The target here is the divalent-cation tolerance protein CutA from a member of the Planctomycetota. CutA belongs to a widespread family of small proteins that typically assemble as trimers, and was first linked to bacterial tolerance of metal ions. The binder is an antibody Fv, a VH and a VL domain, and both chains are numbered sequentially from their first residue.

Target sequence: MSDSPHVDTESEVVLVLSTFSDLATAETCAKHLVEHSNAACVQIDGPIRSVYQWKGDIQTDEEFRLLVKTSPESLDECVTALKQHHPYELPEIVVLHAHASAAYASWVTEQTSGRK

Starting design: VH: EVQLQQSGAELVRAGSSVKMSCKASGYTYSNQYINWVKQRPGQGLEWIGYIRTSNDETKYNEKFKGKTTLTVDKSSSTAYMQLRSLTSEDSAVYFCARTLNSKITGAMGYWGQGTTLTVSS VL: DIQMTQTTSSLSASLGDRVTISCRASQDISNHLNWYQQKPDGTVKLLIYYASSLFSGVPSRFSGSGSGTDYSLTISNLEQEDIATYFCQQDYGSTDTFGGGTKLEIK

Backbone model:
């Protein structure tokens, strides 16, 4: 039997995906989420290209992606804060529940406990 | 907080051109869709077209192609609509309106107050 | 172009009434249907987008419903300030089109 590291089904983190039209507003939102303990970490990726149908035509946008790491307990507050600090009227907000290593999940929970 | 302020009423002669403005405030002016809508007296609303502020890309209702030119000046956050070869059929109120920043809907969330154009013979 | 039809051009109702304004599209528009209010002074405001989503700051007595080709705006508990003309509009096709409007009067 291997005694290797494993992902515990009770060691959960929540990933929240969103996109922004420019880096400056993405960075402002990311800093807010971390400063107010809505997220332990926010990764900003981009520029990315978003391709979609709009009003009968294929559109291409340049965007920046946020990947927000939060706890199940903080998810609702995190999403509320993300919406409040998002410049889009209808932003992408996609939530993924994931299992993580125990140490990482514990750190995410600690960082989002609301002790700031 | 989002506001679109349109230029004042115009009285112009048939056959001439007119250019009206729509100044935006209360948000970052990059990557917006600014629409123009015509309303003749006692009639409904008619979409003219839009301009995308990020790349100056325009789309026109076919009925208004050749009549209308849409432009933007990003430095002043101002959209412009020029109408040419004016006739009495062009007498109307013209609105500018910004599409919601969304991939889901092209709804026009914020409207200017309208510019009244009167074309005289 | 997609034709938008509001068969009722004017409507009278009493304060506190519930009214429903209908809009029909000439083809399936997949909930790409918006509702606007134009006050007598000419001011235009968005009420409902994407068939049923309430725009920010719009009173909850306004609601939208429908799908496919048939859509409705419902105003519950009519107030004096609801005197206006109501337009539906589709944003599904490459050319936006509006319904002819329904003028609401309160008697």

The site is built mostly from strands and the loops beside them. At its center is an exposed aromatic, the target's Trp54, with Tyr52 nearby. Around them lie many acids: Asp22, Asp57, Asp61, Glu63 and Glu89. Lys55 is the one basic residue, and a loop running from Pro87 to Leu90 forms another edge.

The starting design meets this surface mainly through VH. Tyr33, Tyr50 and Thr99 rest against Trp54, while Arg52, Lys59, Arg98 and Lys103 form salt bridges with Asp61, Asp57, Glu89 and Glu63. Asn101 pairs backbone to backbone with Glu89 and Leu90. VL adds Tyr49 against Leu90 and Asp96 in a salt bridge with Lys55.

Every structure and every effect on binding described here comes from a structure prediction model's scoring of the interface, not from an experiment. Whether any of these designs really binds is unknown.

The first variant carries two VH changes, R52G in CDR-H2 and K103Y in CDR-H3. The pair is disfavored by the calculation, so the starting design remains the parent. Arg52 had held Gln59 through a hydrogen bond and Asp61 through a salt bridge, and glycine reaches neither. Tyr103 keeps the contact with Tyr52 and hydrogen-bonds to Glu63, but it has no charge to offer that acid. The likely cost is the loss of two positive charges facing acids, though the pair can't say which matters more.

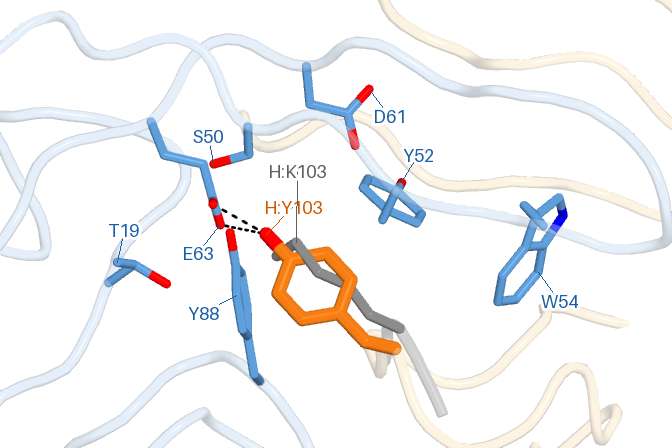
Close-up of VH K103Y, with the old side chain in gray, the new one in orange and target residues including Tyr52, Trp54 and Glu63 in blue. Here and below, any dashes link polar atoms that lie close in one sampled model; the discussion ignores those that don't recur across predictions.

Three VH changes come together in this variant: K59G in CDR-H2, with R98Y and G106V in CDR-H3. The calculation disfavors the set, and the parent stays. Gly59 gives up the salt bridge with Asp57, and Tyr98 gives up the one with Glu89. Val106 does gain a firmer contact with Trp54, but Thr99 loses its own, and Ser102 comes away from Leu90. Losing two charge pairs on an acidic surface probably hurts, and the added valine doesn't make up for it.

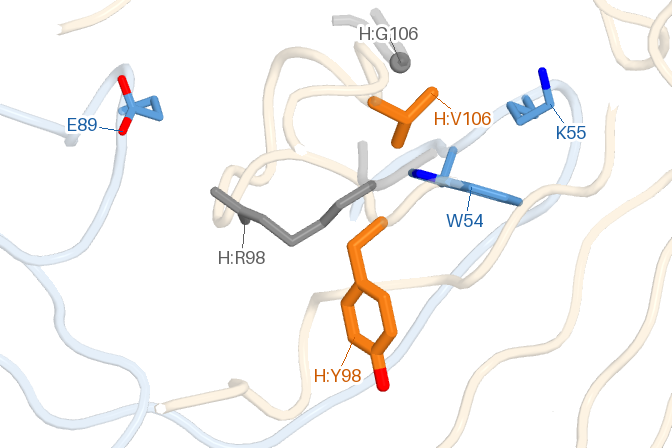
Close-up of VH G106V and R98Y beside the target's Trp54, Lys55 and Glu89.

The next variant pairs VH Y27L, in CDR-H1, with VL G93T, in CDR-L3. This combination is favored by the calculation and becomes the new parent. Neither tyrosine nor leucine at VH 27 touches the target. At VL 93, glycine only grazes Lys55, whereas the backbone of Thr93 hydrogen-bonds to it. VH Asn31 also picks up a hydrogen bond to Asp61. These added polar contacts may explain the gain, but the two changes are not separated.

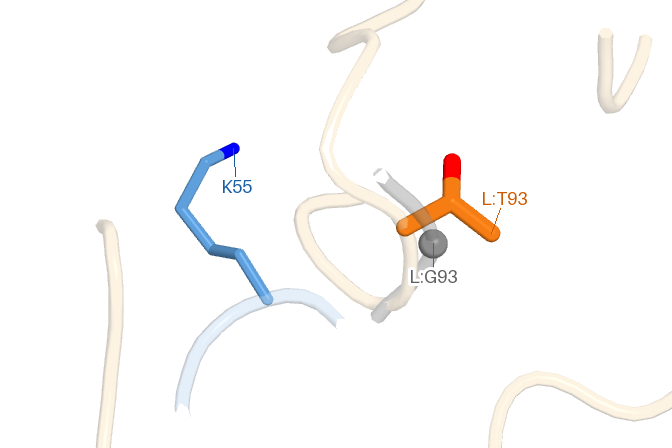
Close-up of VL G93T next to the target's Lys55.

From that parent, a variant combines VH Y29D in CDR-H1, VH E57K in CDR-H2 and VL N31G in CDR-L1. By the calculation it is neutral, and the parent is kept. Tyr29 had made only a glancing contact with Pro87. Asp29 hydrogen-bonds to Ser21 but sits close to Asp22, an acid near an acid, while Ser30 gains a hydrogen bond to Asp22 and Asn31 loses the one to Asp61. Lys57 and Gly31 make no lasting contact. Gains and losses plausibly cancel.

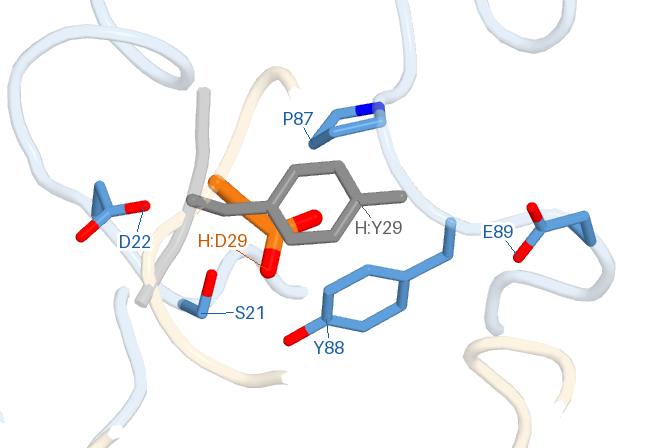
Close-up of VH Y29D near the target's Ser21, Asp22, Pro87, Tyr88 and Glu89.

Position 29 changes again in a variant with VH Y29R and R52K. The calculation sees no real difference, so the parent holds. Arg29 finds no stable partner on the target. Lys52 keeps both of arginine's interactions, the hydrogen bond to Gln59 and the salt bridge with Asp61. That fits a simple inference: what this spot needs is a long, positively charged side chain, and lysine supplies one too.

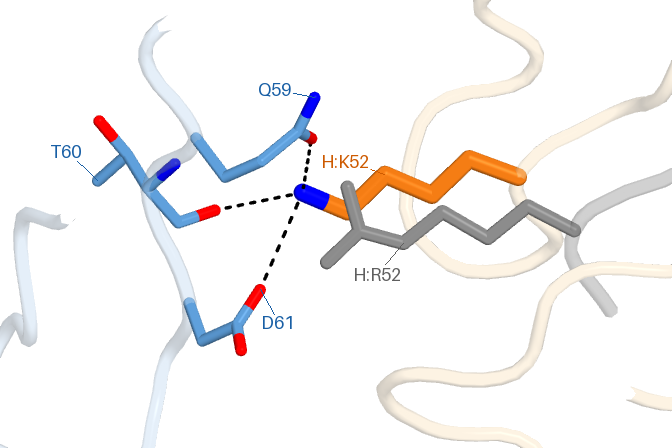
Close-up of VH R52K facing the target's Gln59, Thr60 and Asp61.

A single VL change, D96G in CDR-L3, tests the light chain's salt bridge with Lys55. It also comes out neutral by the calculation, and the parent is unchanged. Gly96 makes no contact in place of that charge pair. Because this change stands alone, the reading is fairly direct: the prediction places little weight on Asp96, even though the charges are complementary.

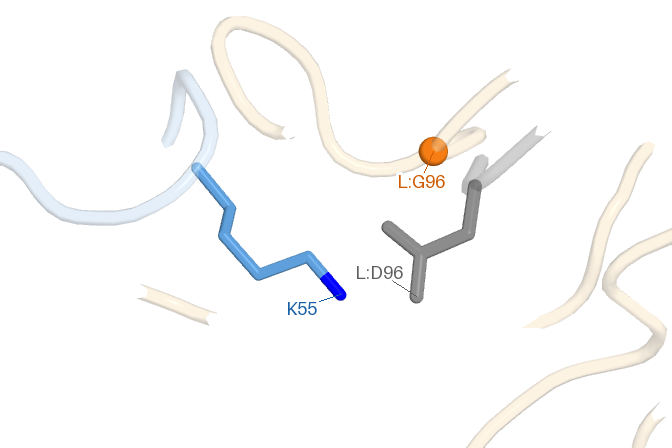
Close-up of VL D96G and the target's Lys55.

Now VH R52F is joined by VH R98H. The variant is disfavored by the calculation and is set aside. Phe52 makes none of arginine's contacts with Gln59 and Asp61, His98 only brushes Glu89 where Arg98 had formed a salt bridge, and Asn31 loses its hydrogen bond to Asp61. An uncharged aromatic is probably a poor answer to Asp61, although the weakened contact at Glu89 may contribute as well.

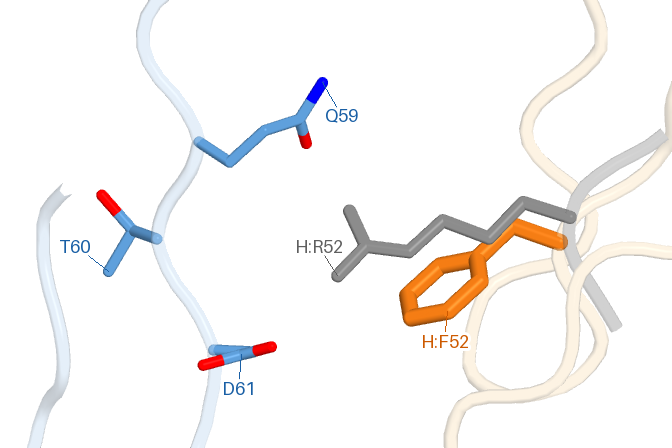
Close-up of VH R52F beside the target's Gln59, Thr60 and Asp61.

One small change in CDR-H3, VH T99S, removes a single methyl group. It is favored by the calculation and becomes the parent. Ser99 still rests against Trp54, as Thr99 did. The one recorded gain is elsewhere, where VL Asp91 now sits against Lys55. Those opposite charges may help, but the contacts explain the improvement only in part.

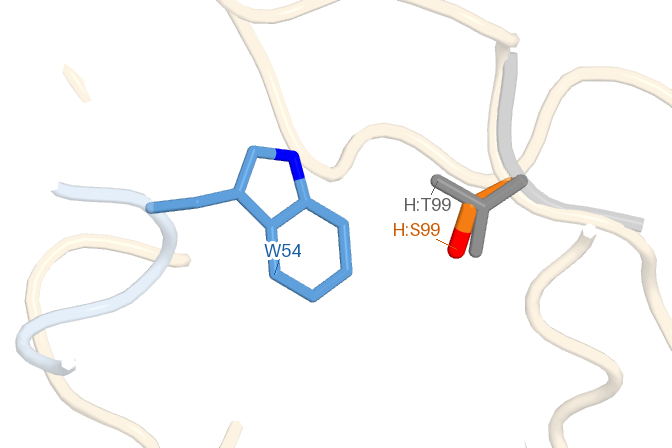
Close-up of VH T99S against the target's Trp54.

VH Y29D returns, this time alone. Again the calculation calls it neutral, and the parent stays. Tyr29 makes no lasting contact in this parent, while Asp29 touches Pro87 and Ser30 forms hydrogen bonds to Asp22, one of them through its backbone. Asp29 also lies near Asp22, and that like charge may offset the new contacts.

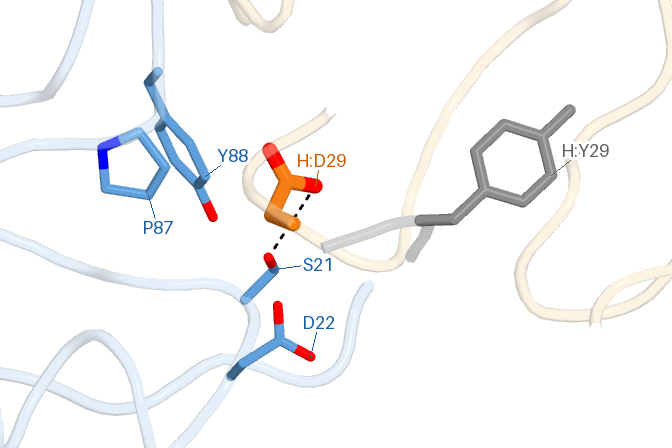
Close-up of VH Y29D near the target's Ser21, Asp22, Pro87 and Tyr88, with the old binder laid onto the new pose.

Two central VH positions change in the following variant, with Y50I in CDR-H2 and K103L in CDR-H3. The calculation strongly disfavors it, and the parent remains. Ile50 still touches Trp54 but gives up the aromatic ring, and Leu103 still touches Tyr52 but loses the salt bridge with Glu63. Swapping an aromatic and a charge for two greasy side chains seems a bad match for a tryptophan ringed by acids. How the penalty divides between them is unknown.

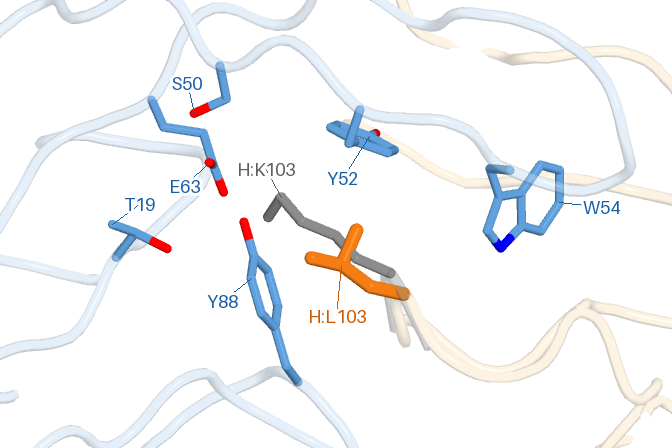
Close-up of VH K103L near the target's Tyr52, Trp54, Glu63 and neighboring residues.

In CDR-H3, VH Y110W trades one aromatic for a larger one. Even so, the variant is disfavored by the calculation, and the parent is kept. Both Tyr110 and Trp110 lie against Glu89, so the contacts don't account for the drop. The extra bulk may simply fit less well.

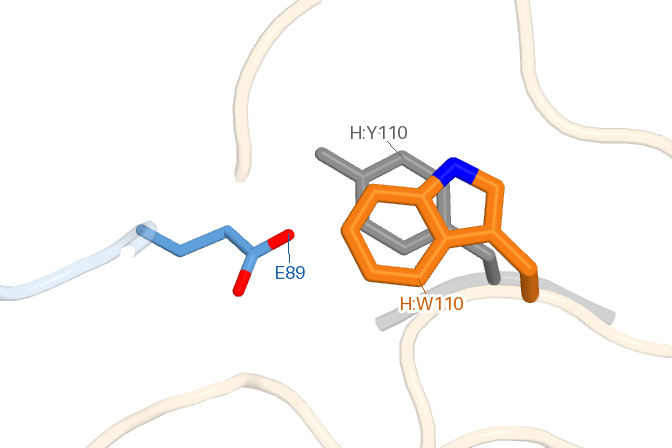
Close-up of VH Y110W and the target's Glu89.

The same swap is made on the light chain with VL Y49W, at a framework position beside Leu90. This too is disfavored by the calculation, leaving the parent in place. Trp49 keeps the contact with Leu90, and VH Tyr110 even gains a hydrogen bond to Glu89. Nothing in the contacts explains the result.

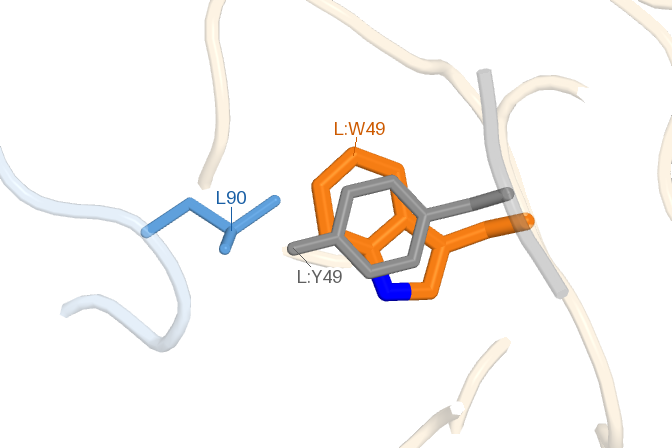
Close-up of VL Y49W beside the target's Leu90.

Three changes meet in the next variant: VH L27Y, which restores the starting residue, VH Y29D, and VL F55W in CDR-L2. Together they are favored by the calculation, and the variant becomes the parent. Residue 27 again makes no contact. Asp29 hydrogen-bonds to Ser21 and touches Pro87 and Tyr88, and Ser30 hydrogen-bonds to Asp22, although Asp29 and Asp22 remain close. On VL, Phe55 had touched nothing, while Trp55 reaches Glu89. Y29D alone was neutral, so the gain probably needs one or both of the other changes, and the larger Trp55 is a plausible contributor.

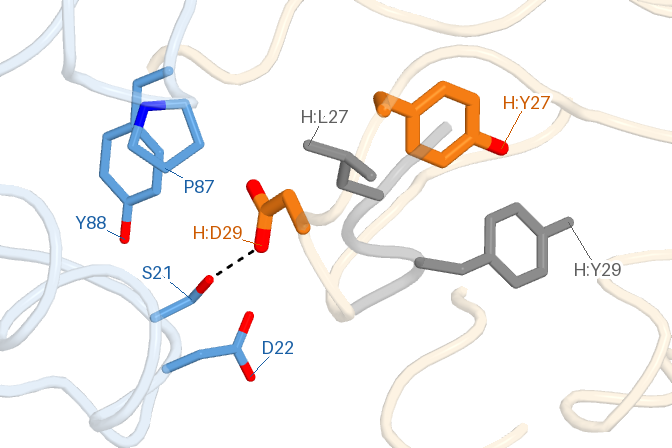
Close-up of VH Y29D and L27Y near the target's Ser21, Asp22, Pro87 and Tyr88, with the old binder laid onto the new pose.

VH L100P, VL W55Y and VL Y92L are then tried together. The calculation strongly disfavors this variant, and the parent stands. Pro100 still touches Glu89, but next door Asn101 loses its backbone pairing with both Glu89 and Leu90. Tyr55 only skims Glu89, while Leu92 keeps its backbone pairing with Gly56. Proline's rigidity may disturb the CDR-H3 loop, though the three changes can't be told apart.

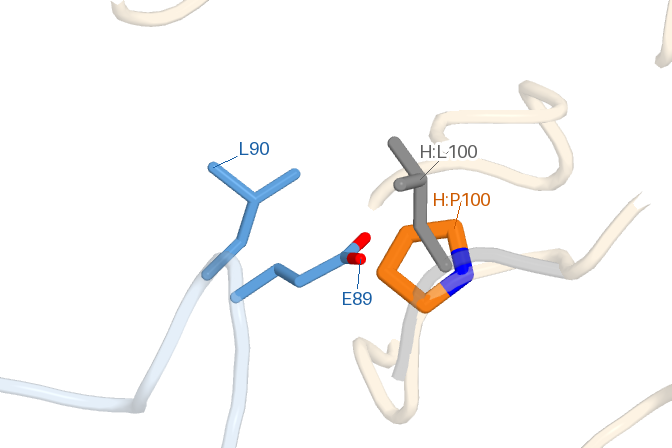
Close-up of VH L100P by the target's Glu89 and Leu90.

Two CDR-H3 changes, VH S102A and G106E, form another variant. It is strongly disfavored by the calculation, so the parent is retained. Ala102 still touches Leu90, but the backbone hydrogen bonds from residues 102 and 105 to Trp54 disappear. Glu106 gains contact with Trp54 and Lys55, including a hydrogen bond to the lysine's backbone. Meanwhile, VL Asp91 leaves Lys55 and VL Tyr92 loses its pairing with Gly56. The new contacts apparently don't repay the lost ones.

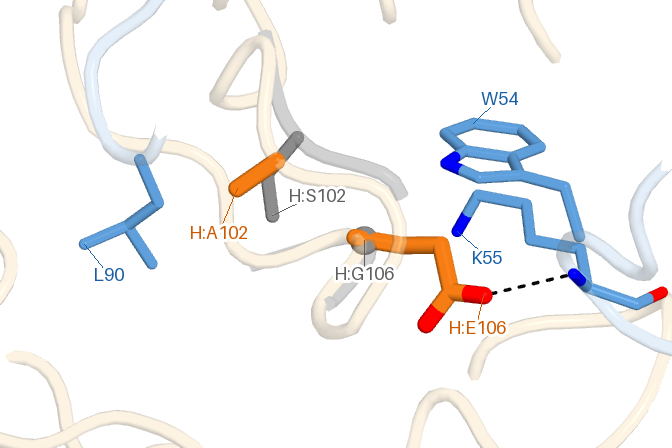
Close-up of VH G106E and S102A around the target's Trp54, Lys55 and Leu90.

The overall best is therefore the parent that gained VH Asp29 and VL Trp55. It differs from the starting design by VH Y29D and T99S and VL F55W and G93T, and the calculation strongly favors it over that start.

Final design: VH: EVQLQQSGAELVRAGSSVKMSCKASGYTDSNQYINWVKQRPGQGLEWIGYIRTSNDETKYNEKFKGKTTLTVDKSSSTAYMQLRSLTSEDSAVYFCARSLNSKITGAMGYWGQGTTLTVSS VL: DIQMTQTTSSLSASLGDRVTISCRASQDISNHLNWYQQKPDGTVKLLIYYASSLWSGVPSRFSGSGSGTDYSLTISNLEQEDIATYFCQQDYTSTDTFGGGTKLEIK

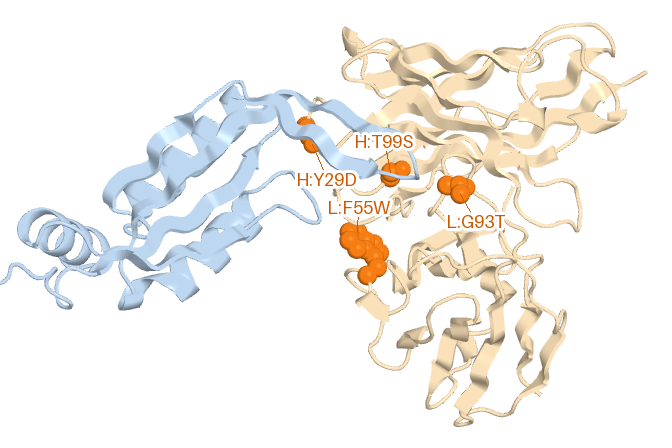
The whole final complex, with the target in pale blue, the binder in pale orange and the side chains that differ from the start shown as orange spheres.

What the predictions favor at this site is a VH that pairs positive charge with the target's acids around an aromatic center. VH 52 wants a long basic side chain for Asp61: lysine is tolerated, while glycine and phenylalanine appear only in disfavored variants. Lys59, Arg98 and Lys103 are best kept opposite Asp57, Glu89 and Glu63, though their replacements were always tested in combination. Tyr33 and Tyr50 suit Trp54, and a small serine works well at VH 99.

Tyrosine is preferred to tryptophan at VH 110 and VL 49, where each swap was tested alone. CDR-H3 deserves caution: proline at 100, alanine at 102, and valine or glutamate at 106 all occur in disfavored combinations, so the backbone contacts with Trp54, Glu89 and Leu90 are worth protecting. On VL, Thr93 and Trp55 come with favored combinations, while Asp96 seems dispensable. VH 29 is forgiving, and aspartate there looks useful only alongside other changes.